Mutations in a nanobody against a Salmonella enterica fimbrial subunit

The nanobody covered a short helix near the start of the fimbrial subunit and an adjoining stretch of strand and loop, a surface mixing hydrophobic, polar and charged side chains. All structures and binding changes here came from computer prediction, with none measured at the bench.

Target: MTLQDEFASLFTAAGQTAGDKDFTIELENCDANVYSSVQARFEGTLDGTDATILKNEDDAENIGVQILDKSSTPMTFNDLQAWSAAVALTEGVTELSMPFTARYISTAVPVKSGTVDATATFYLQYN

Starting nanobody: QVQLQESGGGLVQAGGSLRLSCKASGISVSNSMMTWYRQAPGKERELVALINVEGKTYTVDSVKGRFTISRDNVQNTVYLEMNNLKPEDTAVYYCNAYDLTRRRDYWGQGTQVTVSS

Structure prediction before any mutation:
């Protein structure tokens, strides 16, 4: 993902967010007869000490990435107890889309335009 | 209690104009990153325009020159002025506020814009 100069200049202090982008985790072969819901947790490289901010591994500066669950709550990374809001499994459904949102968050100013590349590993819990 | 209420949507002919309003209560638009998003059927929600706390604006290339975001701090309202509308602008338009004091975001329920040929 690329931050343009005009967009990067909108951040005037650390801790500001913008640029929400929806994504899904797609599940196949779900068995709603055995489980009623599914949750995800995430692991990744942090930007500093805030466990909700993934580090940008590319050349845009002073910008990190947060992941929000369907409740719009920032995920805490690298925490075995920090599960997303549960997504229900409806009887008869074998495929499921789990909705999430990624967004930019400034970690300092000025934010430098460039490429943003942040990665996370997800883990699932069926309930 | 924080609320964002969008209004001003409707049916308009291609080439026409609309002004959307997002009236906030419980937060101050002057202390928020205010963003308009839109979502067309079968598509992902996309950013359209943003106004920051200093009044600086950003508009995506696909609507640059046609759409203008603005803010009225007295009325605690953010606007999206949409000119030269095209059928591809048809979508539900959502207002989002990231409140810098509470450090959380709020969403409106959306307003439908339909552009006919």
């Amino acid at each position: 993902m690329t931050l343009q100069d005009e967009f990067a200049s909108l951040f005037t202090a650390a801790g500001q967010t913008a640029g929400d982008k929806d994504f899904t985790i797609e599940l196949e072969n779900c068995d709603a007869n055995v489980y009623s819901s599914v949750q995800a947790r995430f692991e990744g490289t942090l930007d500093g000490t805030d466990a909700t901010i993934l580090k940008n591994e590319d050349d845009a500066e002073n910008i990190g990435v947060q992941i929000l669950d369907k409740s719009s709550t920032p995920m805490t990374f690298n925490d075995l107890q920090a599960w997303s809001a549960a997504v229900a499994l409806t009887e008869g459904v074998t495929e499921l889309s789990m909705p999430f949102t990624a967004r930019y968050i400034s970690t300092a100013v000025p934010v430098k335009s460039g490429t943003v590349d942040a990665t996370a590993t997800f883990y699932l819990q069926y309930n | 209690q924080v609320q964002l209420q969008e209004s001003g949507g409707g049916l308009v002919q291609a080439g026409g104009s609309l002004r959307l309003s997002c009236k906030a209560s419980g937060i101050s638009v002057s202390n928020s990153m205010m963003t308009w998003y839109r979502q067309a059927p079968g598509k992902e929600r996309e950013l359209v325009a943003l106004i920051n706390v200093e009044g600086k604006t950003y508009t995506v290339d696909s609507v640059k020159g046609r759409f203008t975001i603005s803010r009225d701090n007295v009325q605690n309202t953010v606007y999206l002025e949409m000119n030269n509308l095209k059928p591809e602008d048809t979508a539900v338009y959502y207002c989002n506020a990231y409140d810098l004091t509470r450090r959380r975001d709020y969403w409106g329920q959306g307003t439908q814009v339909t552009v006919s040929s």

Positions run sequentially along each chain, without an antibody numbering scheme. Every mutation was in the binder, and each mutant was built on and compared with the baseline, the best design up to then.

1. Introduced together into CDR3, Y to F at position 98 and R to W at position 103 were a large setback for predicted binding. Y98 had rested against target T17, while binder R103 only grazed target G15. No reliable pose emerged, so the lost hydroxyl and the added bulk could not be judged separately.

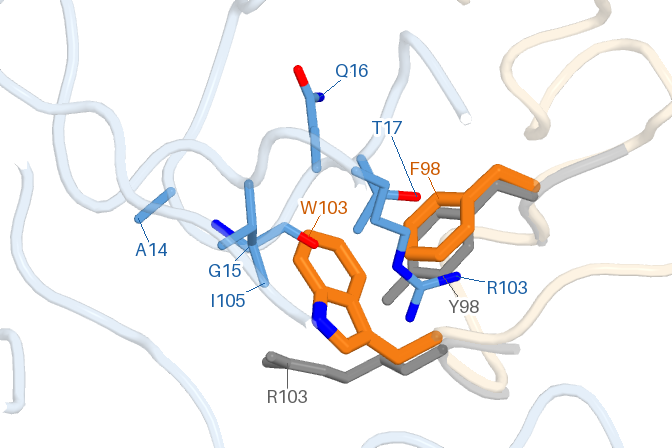
Positions 98 (Y to F) and 103 (R to W), overlaid on the earlier pose near target G15 and T17, with old side chains gray, new ones orange and target residues blue. The close-ups each come from a single predicted structure, whose polar contacts are dashed; some don't hold up in repeat predictions, and the text doesn't count them.

2. Y to I at position 58 was predicted to impair binding severely. This CDR2 tyrosine had covered E6, F7 and L10 on the target helix, and the model could not place the mutant with confidence. A short, branched side chain likely could not replace the ring's broad face.

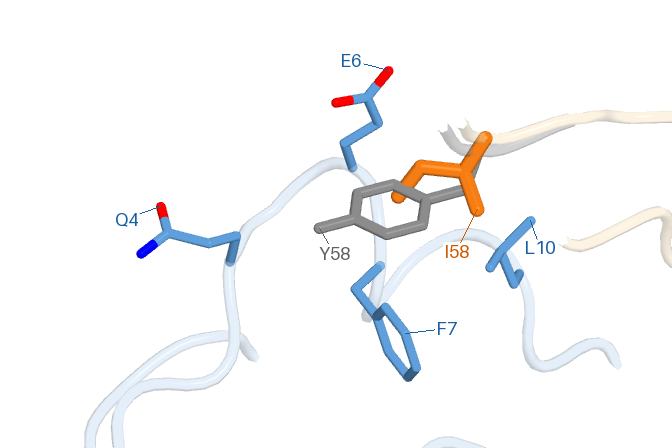
Y to I at position 58, beside target E6, F7 and L10.

3. With T to I at position 57 and R to T at position 103, the mutant underperformed the baseline in predicted binding. Position 57 lost its faint contact with target E6 but still brushed L10, and T103 made no lasting contact. Such marginal changes did not explain the decline.

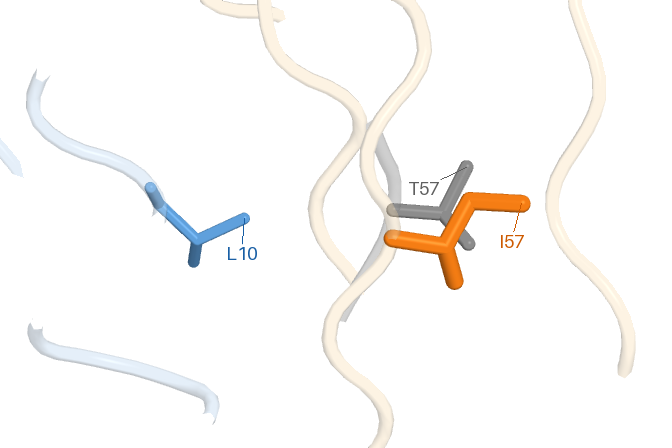
T to I at position 57, beside target L10.

4. With K to H at position 56, Y to F at position 58 and D to N at position 105, the modelled target was engaged less well than by the baseline. F58 kept the helix packing, but H56 lost a hydrogen bond to target S9. N105 removed a negative charge near target D20 but gave up a salt bridge to target R103. Either lost bond may have mattered.

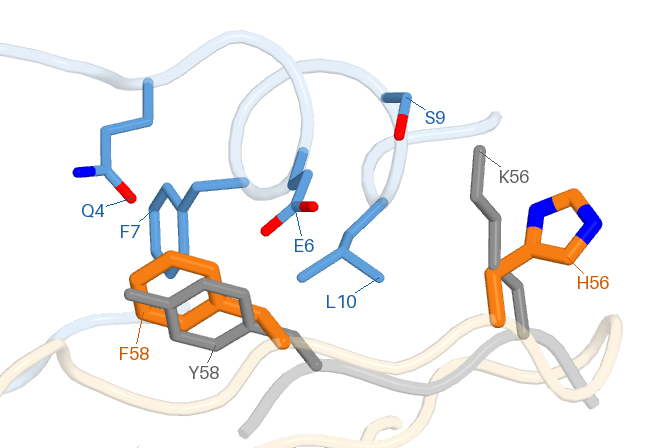
Positions 56 (K to H) and 58 (Y to F), beside target E6, F7, S9 and L10.

5. E to P at position 54 with Y to F at position 58 sharply lowered predicted affinity. E54 had leaned on target T12, and the mutant had no dependable pose. Since F58 had kept its packing in mutant 4, distortion of CDR2 by proline was a plausible but untested cause.

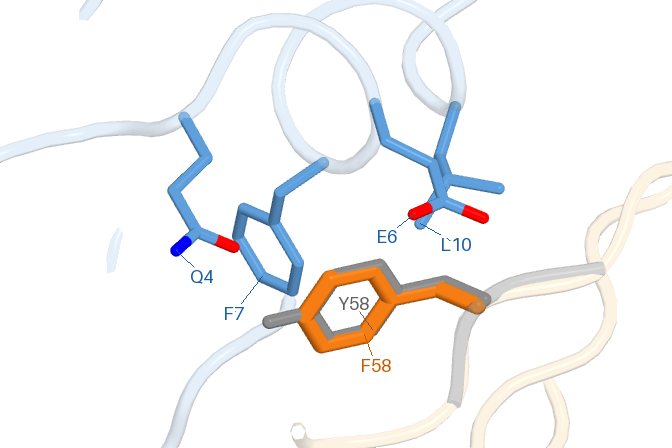
Y to F at position 58, beside target E6, F7 and L10.

6. Checked in silico, M to N at position 33 looked like a major downgrade. The CDR1 methionine had only skimmed target L10, Q16 and T17, yet the mutant's placement became uncertain. Those light contacts offered little explanation, though a polar amide may have been unwelcome beside the leucine.

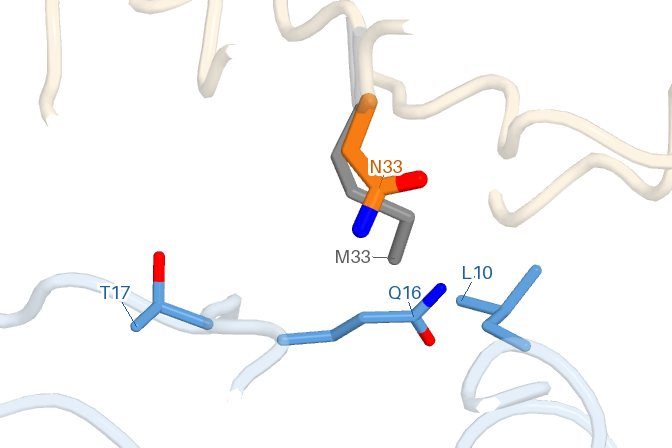
M to N at position 33, beside target L10, Q16 and T17.

7. Introducing Y to P at position 58 dealt predicted binding a heavy blow. No credible complex remained. Proline removed the ring that had covered the target helix and may also have strained the binder's backbone.

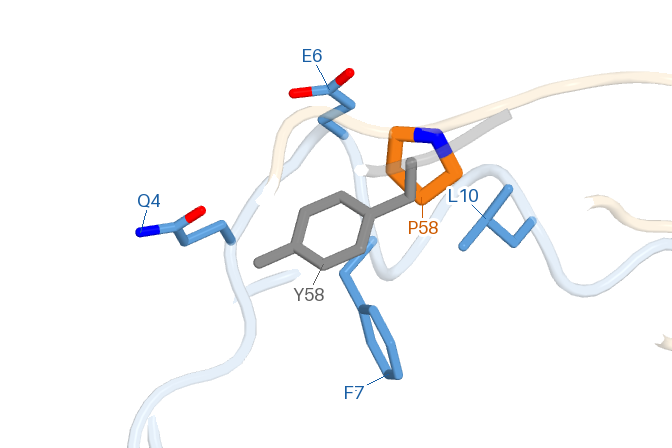
Y to P at position 58, overlaid on the earlier pose near target E6, F7 and L10.

8. L to I at position 50 was predicted to improve binding. In CDR2, leucine had packed against target L10, whereas isoleucine reached both F7 and L10, and binder K56 gained packing against target S9. The same volume, branched differently, apparently fitted the helix better. This became the baseline.

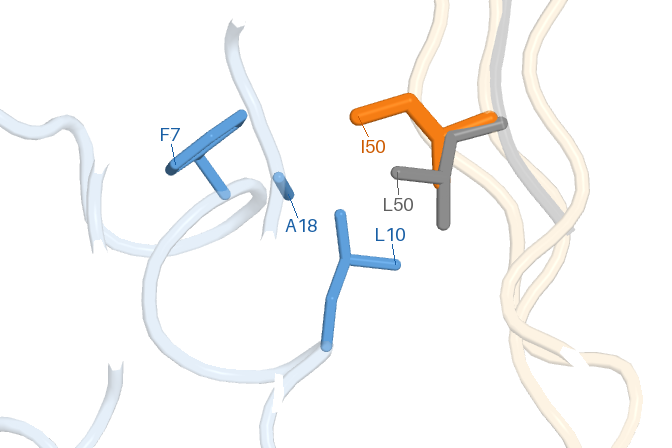
L to I at position 50, beside target F7, L10 and A18.

9. The mutant with I to Y at position 50, Y to I at position 58 and T to N at position 59 fell far short of the baseline in computed binding. It could not be placed reliably. Both I50 and Y58 had packed against target F7 and L10, while T59 just grazed E6. The position 58 mutation, already damaging alone, might have sufficed.

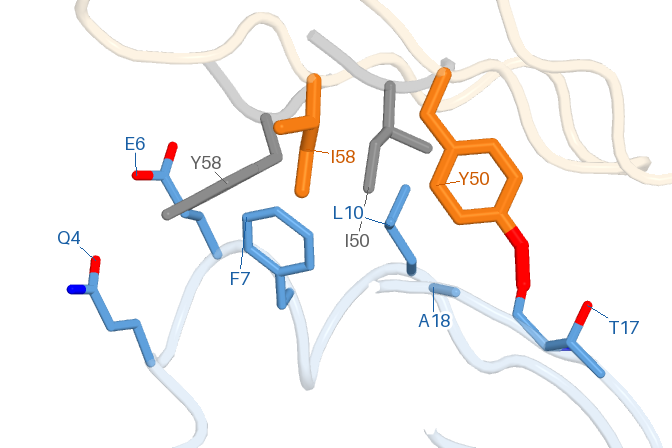
Positions 50 (I to Y) and 58 (Y to I), beside target E6, F7 and L10.

10. With N to V at position 52 and K to L at position 56, predicted engagement was much poorer, and the pose was uncertain. N52 had hydrogen-bonded to the backbone of target L10, and K56 had lain against S9 and L10. Neither hydrophobic side chain could hydrogen-bond, which may have mattered along this polar edge.

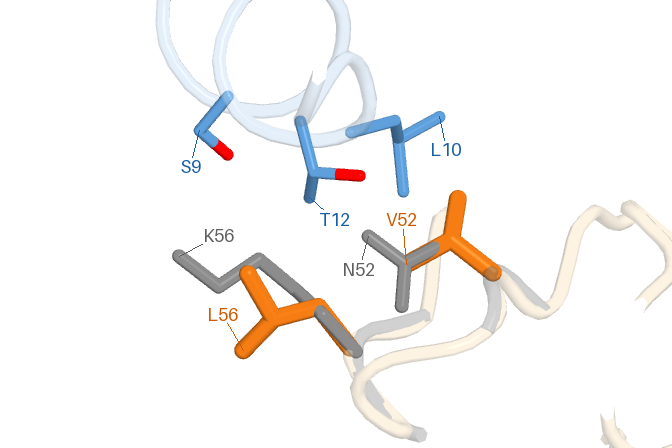
Positions 52 (N to V) and 56 (K to L), overlaid on the earlier pose near target S9 and L10.

11. K to Y at position 56 greatly lowered expected affinity. Lysine's packing against target S9 and L10 dwindled to glancing contact. A slender, flexible chain seemed to follow the helix better than a rigid ring.

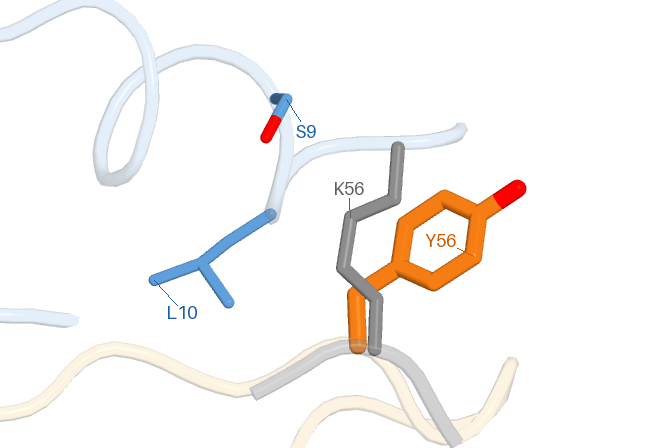
K to Y at position 56, beside target S9 and L10.

12. In the model, I to F at position 50 looked like a steep downgrade, leaving no trustworthy pose. Isoleucine had fitted against target F7 and L10, where a ring was probably too large. That would also fit the tyrosine in mutant 9.

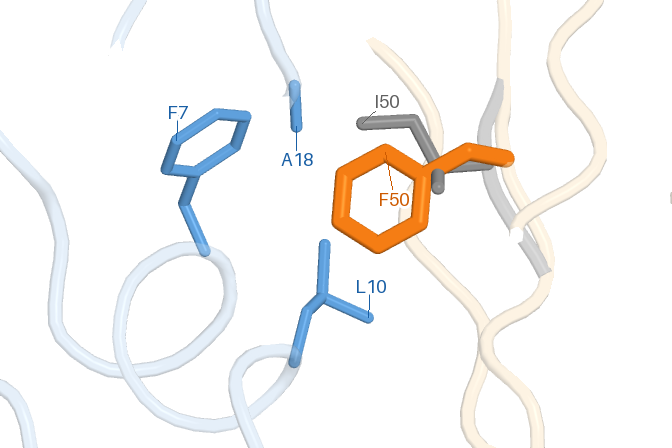
I to F at position 50, overlaid on the earlier pose near target F7 and L10.

13. Together, Y to K at position 58 and R to L at position 103 were a severe setback for predicted binding. No convincing pose was found. Binder R103 had scarcely met target G15, so losing the ring over the target helix was the likelier cause, even with acidic E6 available to the lysine.

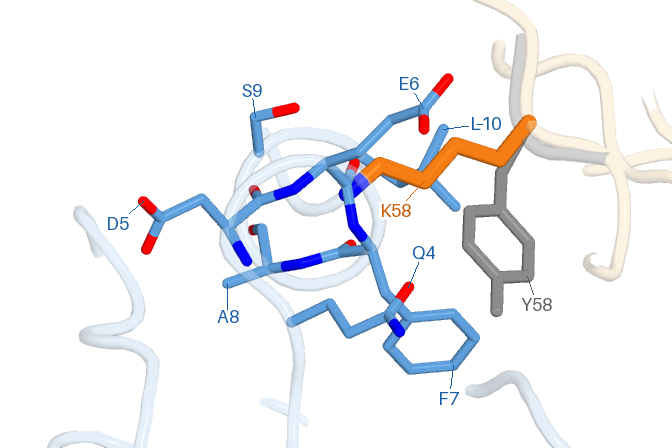
Y to K at position 58, overlaid on the earlier pose near target E6, F7 and L10.

14. I to A at position 50 with Y to H at position 98 was predicted to strengthen binding. A50 only brushed target L10, but binder L47 gained packing against target F7, M33 against target A18, and Y37 bonded to the target's G19 backbone. H98 traded tyrosine's hydrogen bond to the target's G15 backbone for one to T17, and added packing against Q16. Although K56 loosened from the helix, smaller side chains may have let the binder settle closer elsewhere. Both mutations entered the baseline, their contributions unresolved.

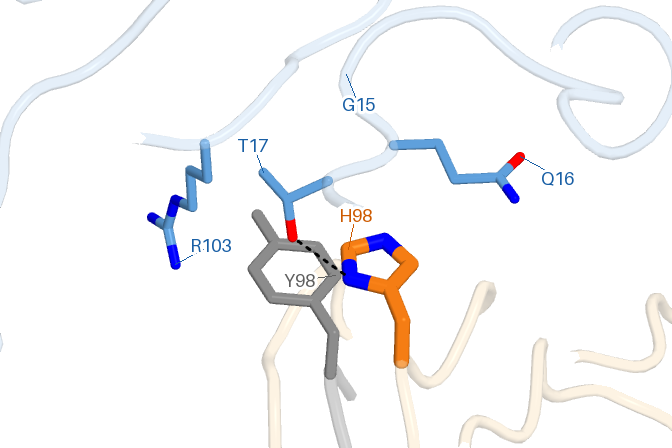
Y to H at position 98, beside target G15, Q16 and T17.

15. With K to Y at position 56, Y to W at position 58 and H to S at position 98, modelled binding trailed the baseline badly. W58 still covered the helix, and S98 hydrogen-bonded to target T17 but lost Q16. Binder R103 lost its bond to the target's A14 backbone. The contacts hardly explained so large a drop, though Y56 had been harmful alone.

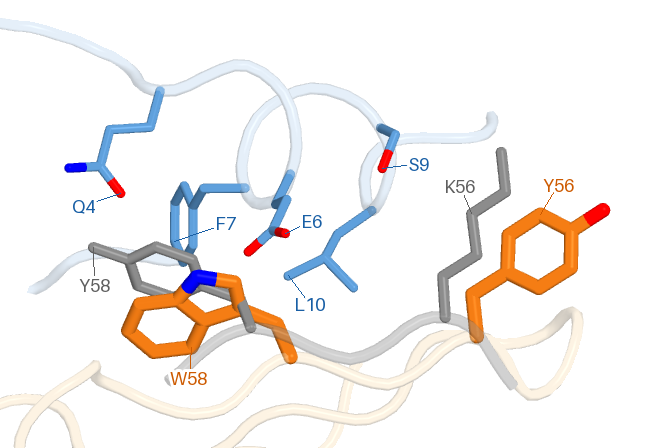
Positions 56 (K to Y) and 58 (Y to W), beside target E6, F7, S9 and L10.

16. With Y to I at position 58 on this baseline, the target was predicted to be engaged far less well. As in mutant 2, no firm pose emerged, suggesting that the ring's cover of target E6, F7 and L10 still mattered.

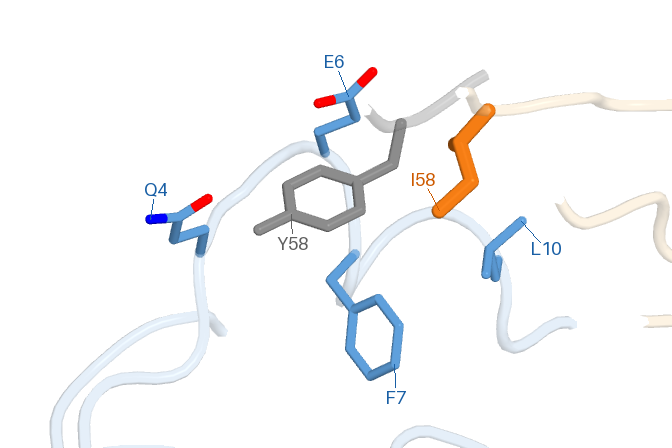
Y to I at position 58, beside target E6, F7 and L10.

17. L to Q at position 100 with R to L at position 103 markedly lowered computed affinity. Q100 kept the packing against target Q16 and added a hydrogen bond to it. However, L103 lost arginine's bond to the target's A14 backbone with nothing in return, and binder M33 left target A18. These losses may have outweighed the gains.

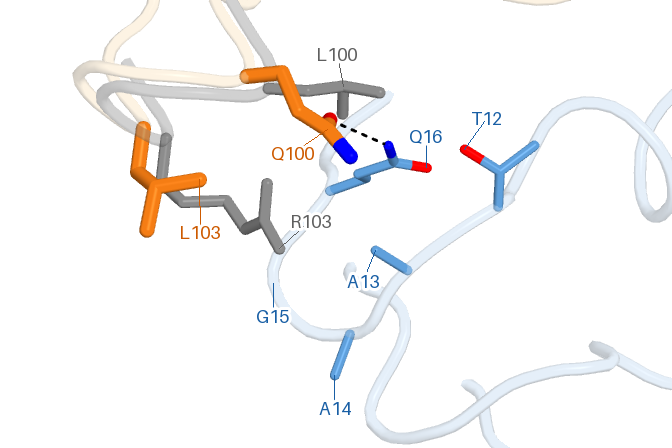
Positions 100 (L to Q) and 103 (R to L), beside target A14, G15 and Q16.

18. Checked in silico, T to S at position 101, R to T at position 103 and D to P at position 105 looked like an upgrade. Position 101 had no stable contact before or after. T103 gave up the bond to target A14, but packed against target P74 and bonded through its backbone to target R103. P105 exchanged a hydrogen bond to target T17 for packing against D20 and L68, while binder N96 gained a bond to D20. Removing the negative charge beside D20 plausibly helped, though mutant 4 had also done so and declined. All three were kept, with none tested alone.

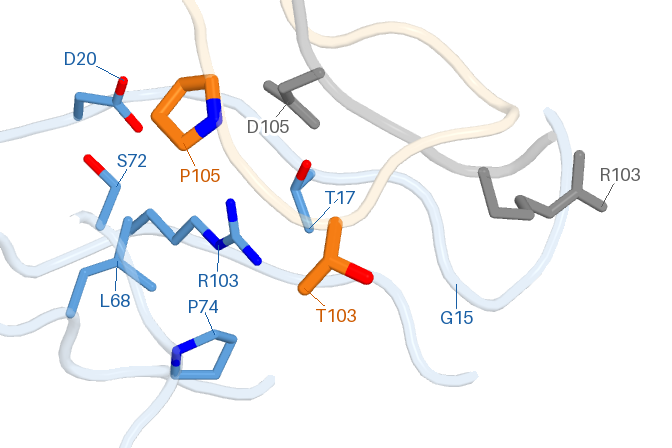
Positions 103 (R to T) and 105 (D to P), beside target D20, L68, P74 and R103.

Mutant 18 was the best overall, with a confidently modelled interface and far better predicted binding than the start. It carried A50, H98, S101, T103 and P105.

Final nanobody: QVQLQESGGGLVQAGGSLRLSCKASGISVSNSMMTWYRQAPGKERELVAAINVEGKTYTVDSVKGRFTISRDNVQNTVYLEMNNLKPEDTAVYYCNAHDLSRTRPYWGQGTQVTVSS

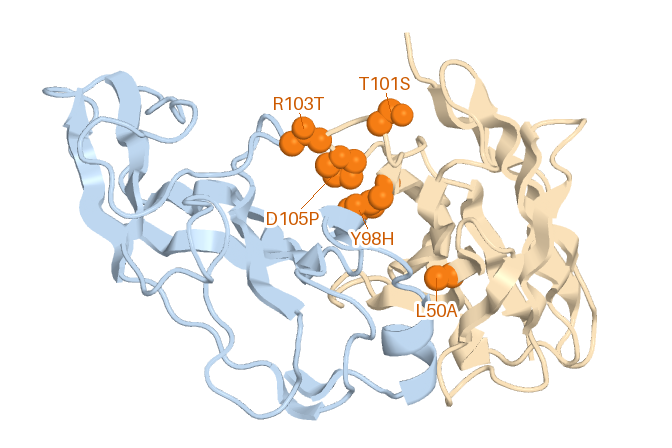
The final complex, with the target pale blue, the binder pale orange and side chains that differ from the start as orange spheres.

Against the target helix, the predictions favored tyrosine at binder position 58, covering E6, F7 and L10, with M33 and L47 as hydrophobic support. They favored a small or compact aliphatic residue at binder position 50, and polar N52 and flexible K56 along target S9 and L10. They disfavored rings at 50 or 56, asparagine at 33, and non-aromatic residues at 58.

Around target T17 and D20, they favored hydrogen-bonding partners in binder Y37, N96 and H98, together with uncharged T103 and P105 packing toward target P74 and L68, although the new residues were only supported in combination. Framework E44, R45 and K64, never mutated, formed modelled salt bridges with target K21, D22 and E6, respectively.